# A four-stranded minibinder against a SUKH-3 immunity protein

An arginine projects from a helix in this binding site, its charged tip close to a hydrophobic stretch of isoleucine, methionine and leucine. It belongs to the target, the SUKH-3 immunity protein of a toxin-antitoxin system from Actinomycetes. Nobody measured binding here: all structures and outcomes are computational predictions.

Target sequence: MIELGADPVGRIRQIFAAAVADGLRGDSVSGASDAEIDAWATGQGARAVPAAVREVLRLLGRDHGLWLAGSSLGVVAVQRQAKNHLVATLPSLGDPLVDPEGALVLVDHQSYTFHVVDGADLDLPDPPVWLVTEREGSEKRWGTVSFWFRALTPDVARLRERLEIMQELDSGRVPGWARFIEPR

Starting binder, 64 residues: RRRDLFVFYYRDEDGDNWVEFYYTDEDGNDHMYVVLVSDFDEEMLDWIEDRFGGRYRIFFFRFR

Computed backbone of the complex, before any changes:
């Protein structure tokens, strides 16, 4: 039995593989190279990339497909500007992070909501992820990156149900994102 | 007639609150947005109606 805290890389791969086995097309995403991931982290001022973060970005770091669709996620979409916005927001929320300058911004939703790993936690293989919302607050919403990744992973059955409902109520064209879901 | 906007919202097994938006804009582009929210309240629903209600017929679905 694999200890959940001892193999976050394997856990992330398993979560991804299960989604694909359920009918999510694997070519709906594209991963980043280690060189791209390292440059991305350095560009944000981070000292390291936790193993769990690296594995997520290896899977979908260039194009995150249906993972949190509509938000910016990964090494292309989330750059220094997102980090600057986060750092500007944190004082009004009581400076919740130990090392905001060294933090990694994983997700940026319109400079309003951020998913963040504290710079002080970058030596952990599977650190907590903070949810930071401008003018509302911050919290350590997910205890580990691997739990965060599971929470964001598309549920193929749910997506098929969405398509069914939409087609029953509106017989318009099939939305483009449906191509990433294997037909039943 | 107005195009349709589908809004699905639910709380997952970990207690996270999700809102999903599905629509096609006037240029024919398909949109899918998945947003984490603090809570499902009347203010959130009013915001969605205010933002989209003039251009879209909105269907709200609560799951679980």
């Amino acid at each position: 039995m694999i200890e959940l805290g001892a193999d976050p890389v394997g856990r992330i791969r398993q979560i991804f593989a299960a989604a694909v086995a359920d009918g999510l097309r694997g070519d709906s995403v594209s991963g980043a190279s280690d060189a791209e991931i390292d440059a991305w982290a350095t560009g944000q001022g981070a000292r390291a990339v936790p193993a769990a973060v690296r594995e997520v970005l290896r899977l979908l770091g260039r194009d995150h497909g249906l993972w949190l669709a509509g938000s910016s996620l990964g090494v292309v979409a989330v750059q220094r500007q997102a980090k600057n916005h986060l750092v500007a927001t944190l004082p009004s929320l009581g400076d919740p992070l130990v090392d905001p300058e060294g933090a990694l911004v994983l997700v940026d939703h319109q400079s309003y909501t951020f998913h963040v790993v504290d710079g002080a936690d970058l030596d952990l293989p599977d650190p907590p992820v903070w949810l930071v919302t401008e003018r509302e607050g911050s919290e350590k919403r997910w205890g580990t990156v691997s739990f965060w990744f599971r929470a964001l992973t598309p549920d193929v059955a749910r997506l098929r149900e969405r398509l069914e409902i939409m087609q029953e109520l509106d017989s318009g064209r099939v939305p483009g994102w449906a191509r990433f879901i294997e037909p039943r | 007639r107005r195009r349709d906007l589908f809004v699905f919202y639910y709380r997952d097994e970990d207690g996270d609150n999700w809102v999903e938006f599905y629509y096609t804009d006037e240029d024919g582009n398909d949109h899918m947005y998945v947003v984490l929210v603090s809570d499902f309240d009347e203010e959130m629903l009013d915001w969605i109606e205010d933002r989209f209600g003039g251009r879209y017929r909105i269907f709200f679905f609560r799951f679980r």

That arginine is Arg162. In the starting model it formed a salt bridge with binder Glu20, while binder Phe8, Tyr22 and Phe63 lay against it. The binder's first, second and fourth strands met this helix, and the third ran past target Ala69 and Gly70 toward Trp142. Each variant carried a single binder mutation and was compared with the working design, meaning the best one found up to that point.

## Strand 2 against the helix

With p.Tyr22Asp installed, the design was predicted to be a far inferior binder. Binder Tyr22 had rested against target Arg162, Met166 and Trp177, whereas the aspartate variant could not be placed reliably on the target. An acid near an arginine may look attractive, but aspartate is short and costly to bury, and it probably could not replace a ring covering methionine and tryptophan. Tyrosine stayed.

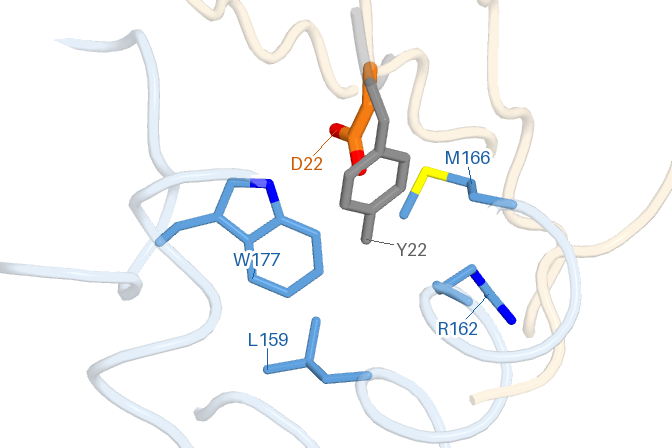
The p.Tyr22Asp variant laid onto the earlier pose, with the old side chain in gray, the new one in orange, and target Leu159, Arg162, Met166 and Trp177 in blue. In every panel, a dashed line is a polar contact in that particular model; only those that persist from model to model count as bonds in the text.

## Strand 3 and the end of strand 4

The binder bearing p.Val35Arg was predicted to hold the target better than the working design. Valine at this strand 3 position had made no consistent contact, while arginine just reached target His109 and Tyr112. Its length probably mattered, bringing a guanidinium group to aromatic side chains that can offer both stacking and hydrogen bonds. The mutation was carried forward.

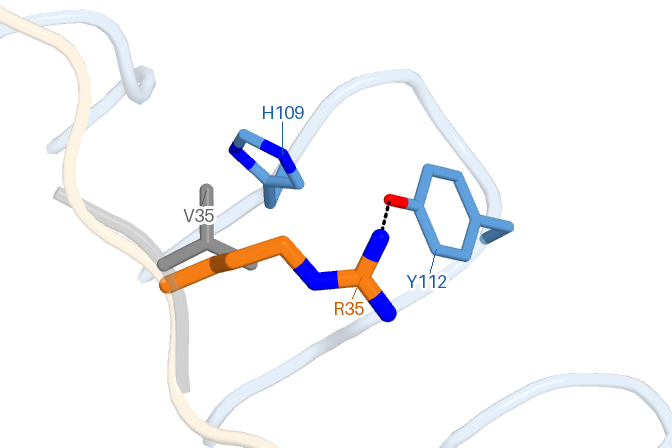
The p.Val35Arg mutation beside target His109 and Tyr112.

The modelled effect of p.Phe63Lys was a large reduction in target engagement. On strand 4, binder Phe63 had covered target Glu161, Arg162 and Ile165, but lysine only grazed Arg162. Elsewhere, binder His31 gained a hydrogen bond to the backbone of target Gly70, and binder Leu36 lost contact with target Trp142. The likely cost was exchanging a broad nonpolar face for a positive charge beside an arginine. Phenylalanine was retained.

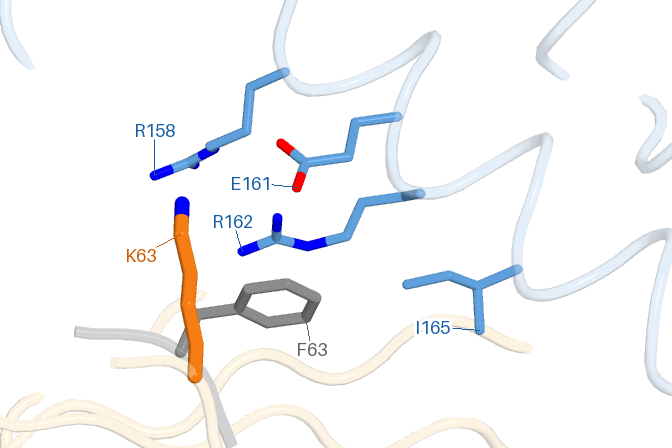
The p.Phe63Lys mutation with target Arg158, Glu161, Arg162 and Ile165.

## The rings facing target Arg158 and Gly70

For the p.Tyr10His variant, predicted affinity rose relative to the working design. Both rings lay against target Arg158 from strand 1, so the local contact explained little. Farther away, binder Arg35 settled against target His109, while binder Tyr33 lost contact with that histidine and binder Leu36 with target Arg141. The smaller ring may have let the sheet seat itself differently. His10 joined Arg35 in the working design.

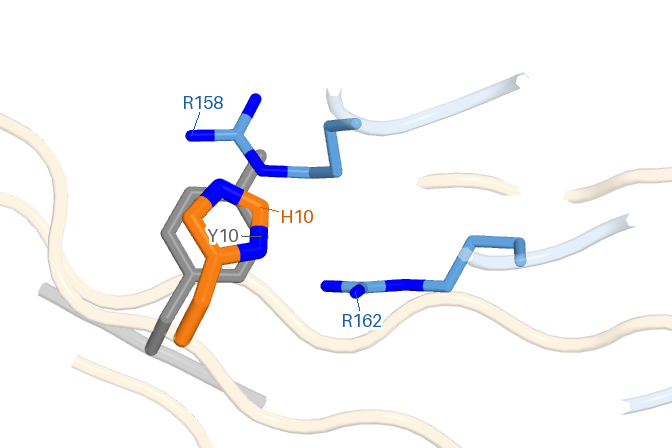
The p.Tyr10His mutation near target Arg158 and Arg162.

Compared with that working design, the binder carrying p.Tyr33His showed a gain in computed affinity. Histidine lay against target Gly70 just as tyrosine had. Glycine leaves the backbone exposed, and a compact polar ring might suit such a surface, but the contacts themselves did not account for the gain. The working design now carried His10, His33 and Arg35.

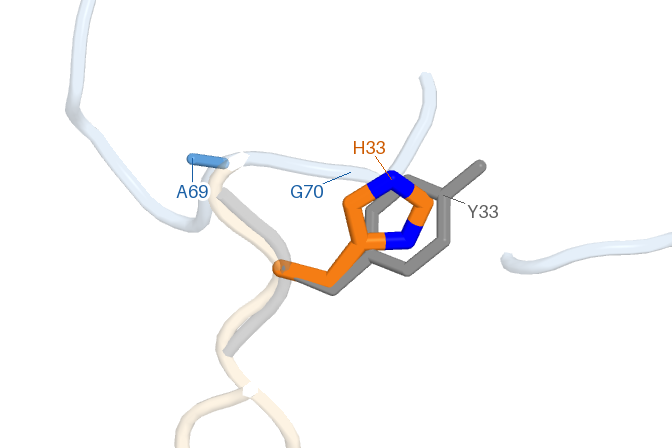
The p.Tyr33His mutation next to target Ala69 and Gly70.

## The periphery of the interface

The p.Ser38Arg variant was predicted to bind about as well as the working design. Serine in this binder loop had no regular partner, and arginine formed a salt bridge with target Glu136. Binder His10 also gained a hydrogen bond to target Arg158, and binder Val34 a contact with target Leu68. A peripheral salt bridge often repays little more than the cost of shedding water and ordering a flexible side chain, which may have been the case here. Serine stayed.

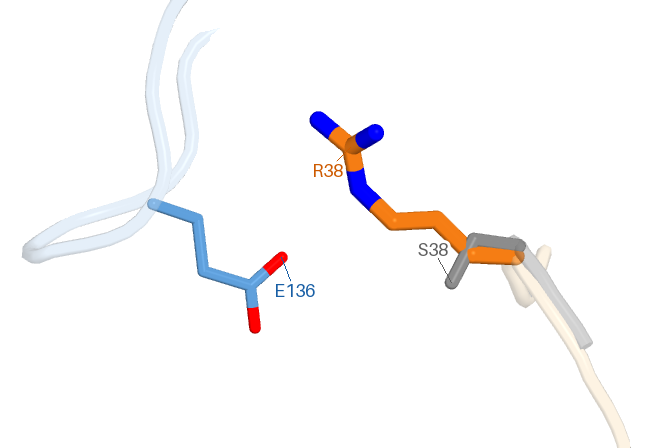
The p.Ser38Arg mutation and target Glu136.

With p.Arg1Met in place, the design was modelled as a much poorer binder. Neither residue at the binder's N terminus made a lasting target contact, yet the pose shifted. The backbone hydrogen bond with target Ala69 passed from binder Val34 to Met32, and binder His31 replaced His33 against target Gly70. Binder Trp18 left target Leu68, and binder Glu20 gained a salt bridge with target Arg158. This looked like strand 3 slipping along the target, though no local contact explained why the mutation should cause it. Arginine was kept.

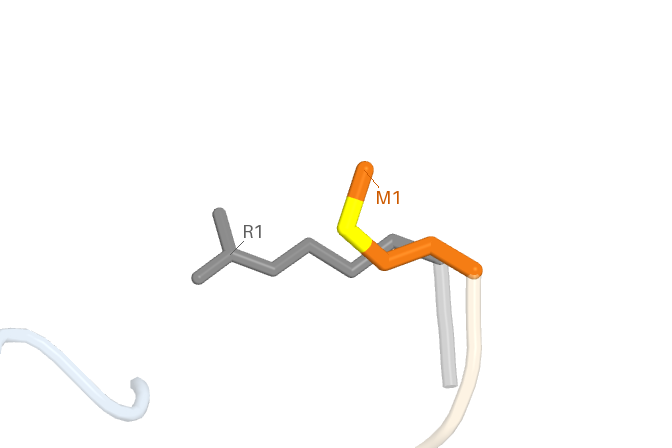
The p.Arg1Met mutation, with the old binder laid onto the new pose and no target residue near enough to draw.

The binder bearing p.Phe60Ile was expected to hold the target about as well as the working design. Neither side chain engaged the target consistently. Side chains alternate between the faces of a strand, so with binder Phe59 and Phe61 facing the target helix, position 60 presumably pointed away. The mutation was not adopted.

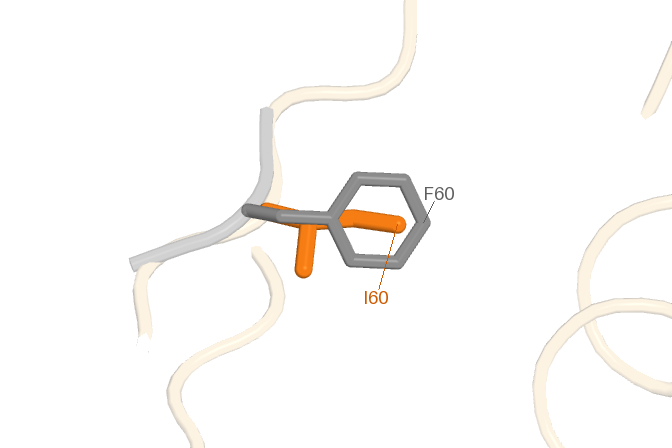
The p.Phe60Ile mutation, with no target residue close enough to be shown.

## The contact with target His109 and Tyr112

The predicted effect of p.Arg35Ile was sharply reduced engagement. By this stage binder Arg35 lay against target His109 and hydrogen-bonded to target Tyr112, and with isoleucine no dependable binding mode emerged. A short, branched hydrocarbon has neither the reach nor the hydrogen-bond donors of arginine, which probably contributed. The similar valine had allowed a defined complex in the starting design, however, so those lost contacts may not explain the whole drop. Arginine remained.

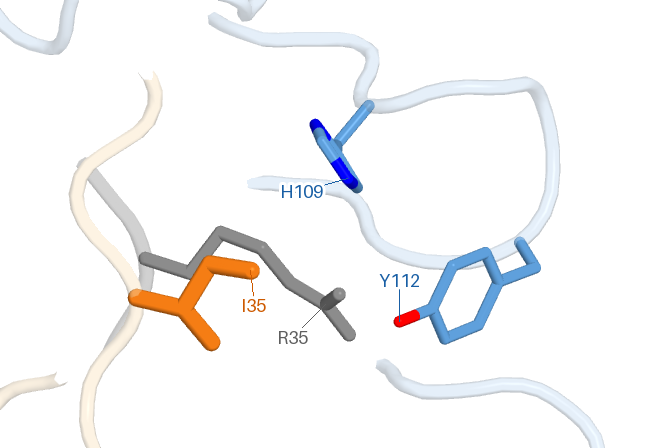
The p.Arg35Ile variant superposed on the earlier pose, with target His109 and Tyr112.

## Around target Arg162 and Arg158

For the p.Glu20Arg variant, computed affinity fell steeply. Binder Glu20 on strand 2 had formed the salt bridge with target Arg162, and after the charge reversal the binder had no convincing position on the target. The simplest reading is that attraction had become repulsion, with target Arg158 adding more positive charge nearby. The mutation was discarded.

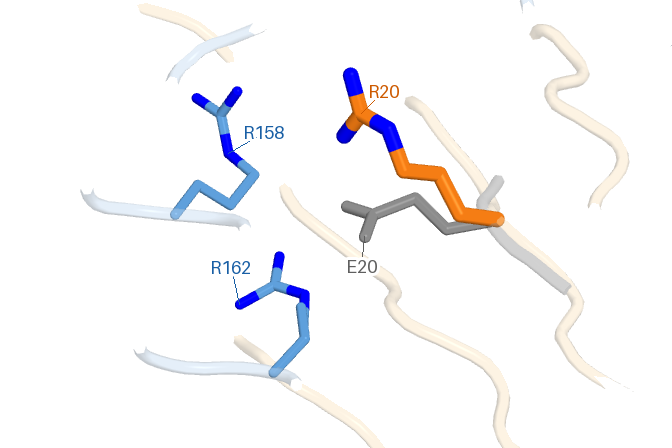
The p.Glu20Arg variant laid onto the earlier pose, beside target Arg158 and Arg162.

In comparison with the working design, the binder carrying p.Glu20Tyr showed a large loss of predicted affinity. The salt bridge to target Arg162 was again removed, and again the binder's placement was uncertain. Tyrosine is neutral and can stack on arginine, so charge repulsion could not explain both results. Together they suggested that the carboxylate itself was needed, although both replacements were also bulkier. Glutamate stayed.

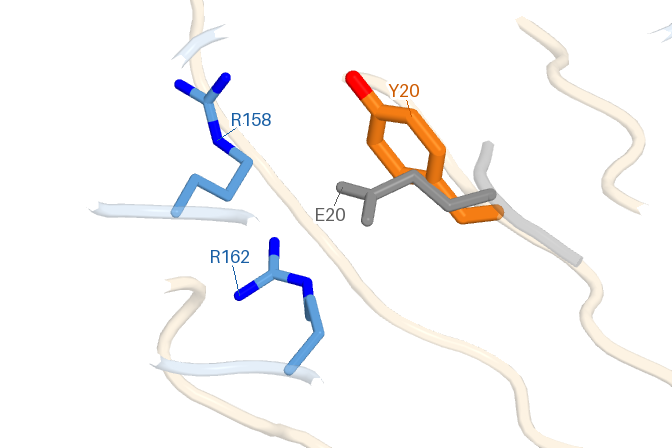
The p.Glu20Tyr variant laid onto the earlier pose, beside target Arg158 and Arg162.

The p.Phe8Leu variant was predicted to bind far worse. On strand 1, binder Phe8 had pressed against target Arg162 and Ile165, while the leucine variant gave no trustworthy arrangement of the complex. Hydrophobicity alone was apparently insufficient. A flat ring can lie along an arginine and also cover a neighbouring isoleucine, which the smaller, branched leucine probably could not. The ring was retained.

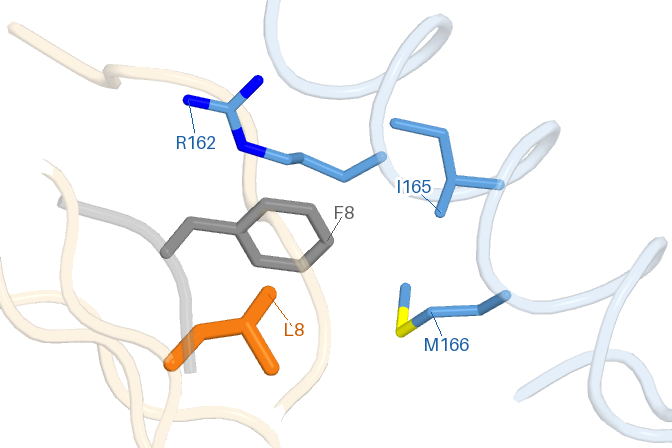
The p.Phe8Leu variant superposed on the earlier pose, with target Arg162, Ile165 and Met166.

With p.His10Tyr restoring the starting residue, the design was computed to be a far inferior binder. Histidine had rested against target Arg158, and tyrosine hydrogen-bonded to it. However, the backbone bond with target Ala69 moved from binder Val34 to Met32, as it had with p.Arg1Met. Binder Asp14 and Trp18 lost target Phe147 and Leu68, respectively, while binder Tyr22 gained target Leu159 and binder His31 gained target Gly70.

The altered seating seemed to outweigh the new hydrogen bond. This loss also exceeded the earlier gain from the opposite mutation, perhaps because the binder had since acquired His33. Histidine was kept at position 10.

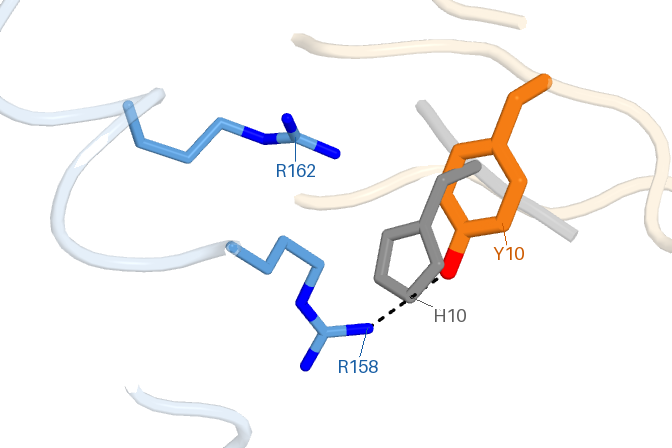
The p.His10Tyr mutation near target Arg158 and Arg162.

## The hydrophobic patches

The modelled effect of p.Leu36Gln was a severe weakening of engagement. Binder Leu36 on strand 3 had nestled against Leu131 and Trp142 on the target's strands, and the glutamine variant could not be positioned with any certainty. An amide on this nonpolar patch would probably give up water without finding replacement hydrogen bonds. Leucine stayed.

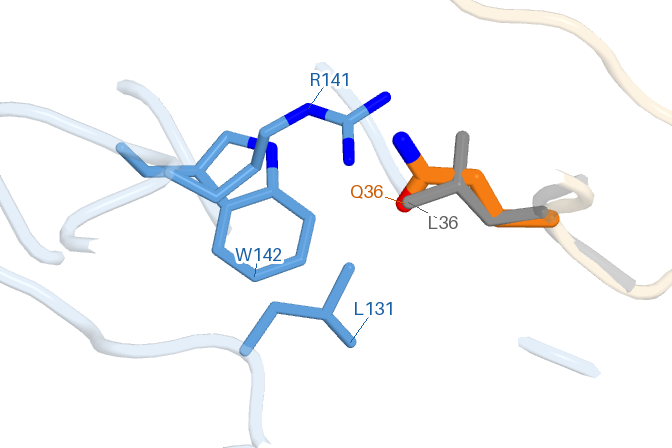
The p.Leu36Gln variant laid onto the earlier pose, with target Leu131, Arg141 and Trp142.

For the p.Phe59Arg variant, predicted affinity stayed roughly level. Binder Phe59 on strand 4 had leaned on target Leu169, which arginine only brushed. Binder Phe6 and Phe61 also covered that leucine, so this ring may have been largely redundant, and a charge at the rim could remain in water. The working design was left unchanged.

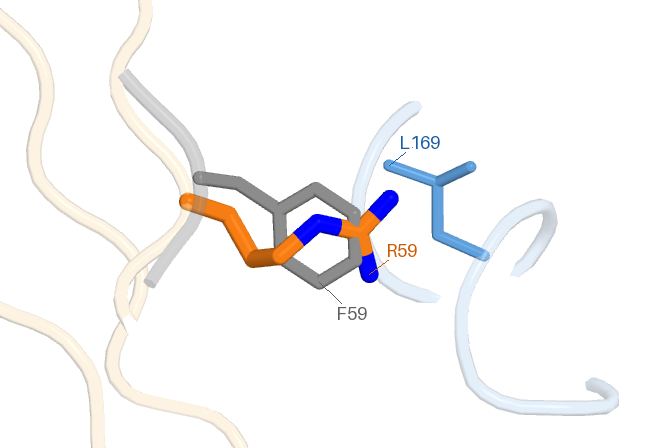
The p.Phe59Arg mutation beside target Leu169.

Relative to the working design, the binder carrying p.Tyr22Leu showed a large loss of computed affinity. Leucine preserved the contacts with target Met166 and Trp177 but lost the one tyrosine had made with target Arg162. Unlike aspartate at this position, it still gave a defined complex. The two results suggested that nonpolar bulk helped seat the binder, while the aromatic side chain was needed to engage the arginine as well. Tyrosine was retained.

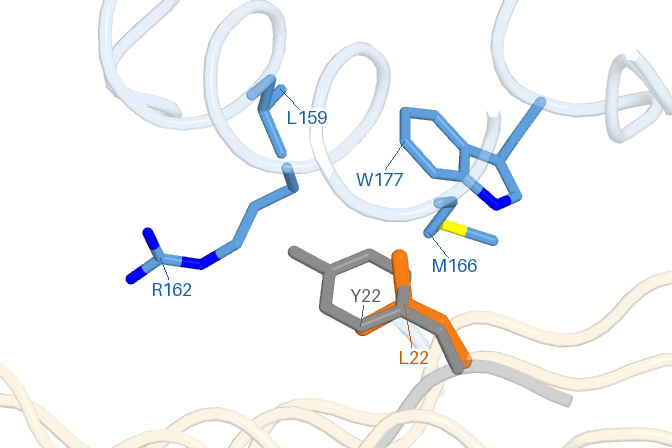
The p.Tyr22Leu mutation among target Leu159, Arg162, Met166 and Trp177.

## The whole interface

The best design combined p.Tyr10His, p.Tyr33His and p.Val35Arg. It was predicted to bind far better than the starting binder, and its interface was modelled with confidence.

Final binder sequence: RRRDLFVFYHRDEDGDNWVEFYYTDEDGNDHMHVRLVSDFDEEMLDWIEDRFGGRYRIFFFRFR

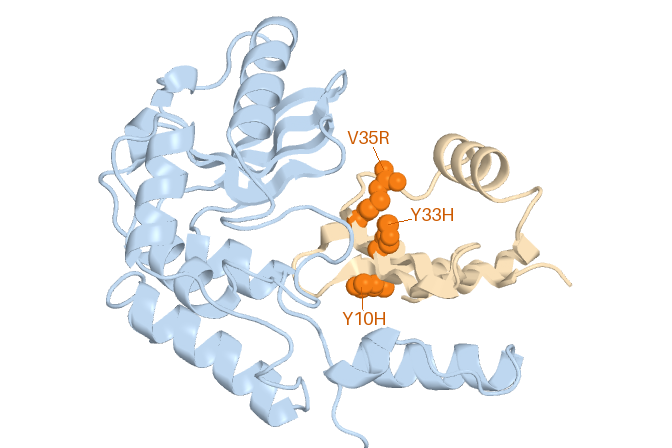
The whole final complex, with the target in pale blue, the binder in pale orange, and the side chains that differ from the start as orange spheres.

The predictions favored a binder that surrounds target Arg162 with an acid at position 20 and aromatic rings at 8, 22 and 63. Aliphatic replacements at 8 and 22 fared poorly, as did aspartate at 22, tyrosine at 20 and positive charge at 20 or 63. Histidine was preferred to tyrosine at binder position 10, against target Arg158.

Along binder strand 3, the models favored histidine at 33 over target Gly70, arginine at 35 reaching target His109 and Tyr112, and nonpolar leucine at 36 against target Leu131 and Trp142. They also favored a backbone hydrogen bond from binder Val34 to target Ala69, since both variants that moved it to binder Met32 were predicted to bind much worse. One of those changed only binder Arg1, so a lack of target contacts did not make a position safe to alter.

Binder Asp16 and Asp30 paired with target Arg141 and Arg173, respectively, but their contribution was not tested. Binder positions 38, 59 and 60 each tolerated the one substitution tried, and the predictions favor varying these before disturbing strand 3 or the acid and rings around target Arg162.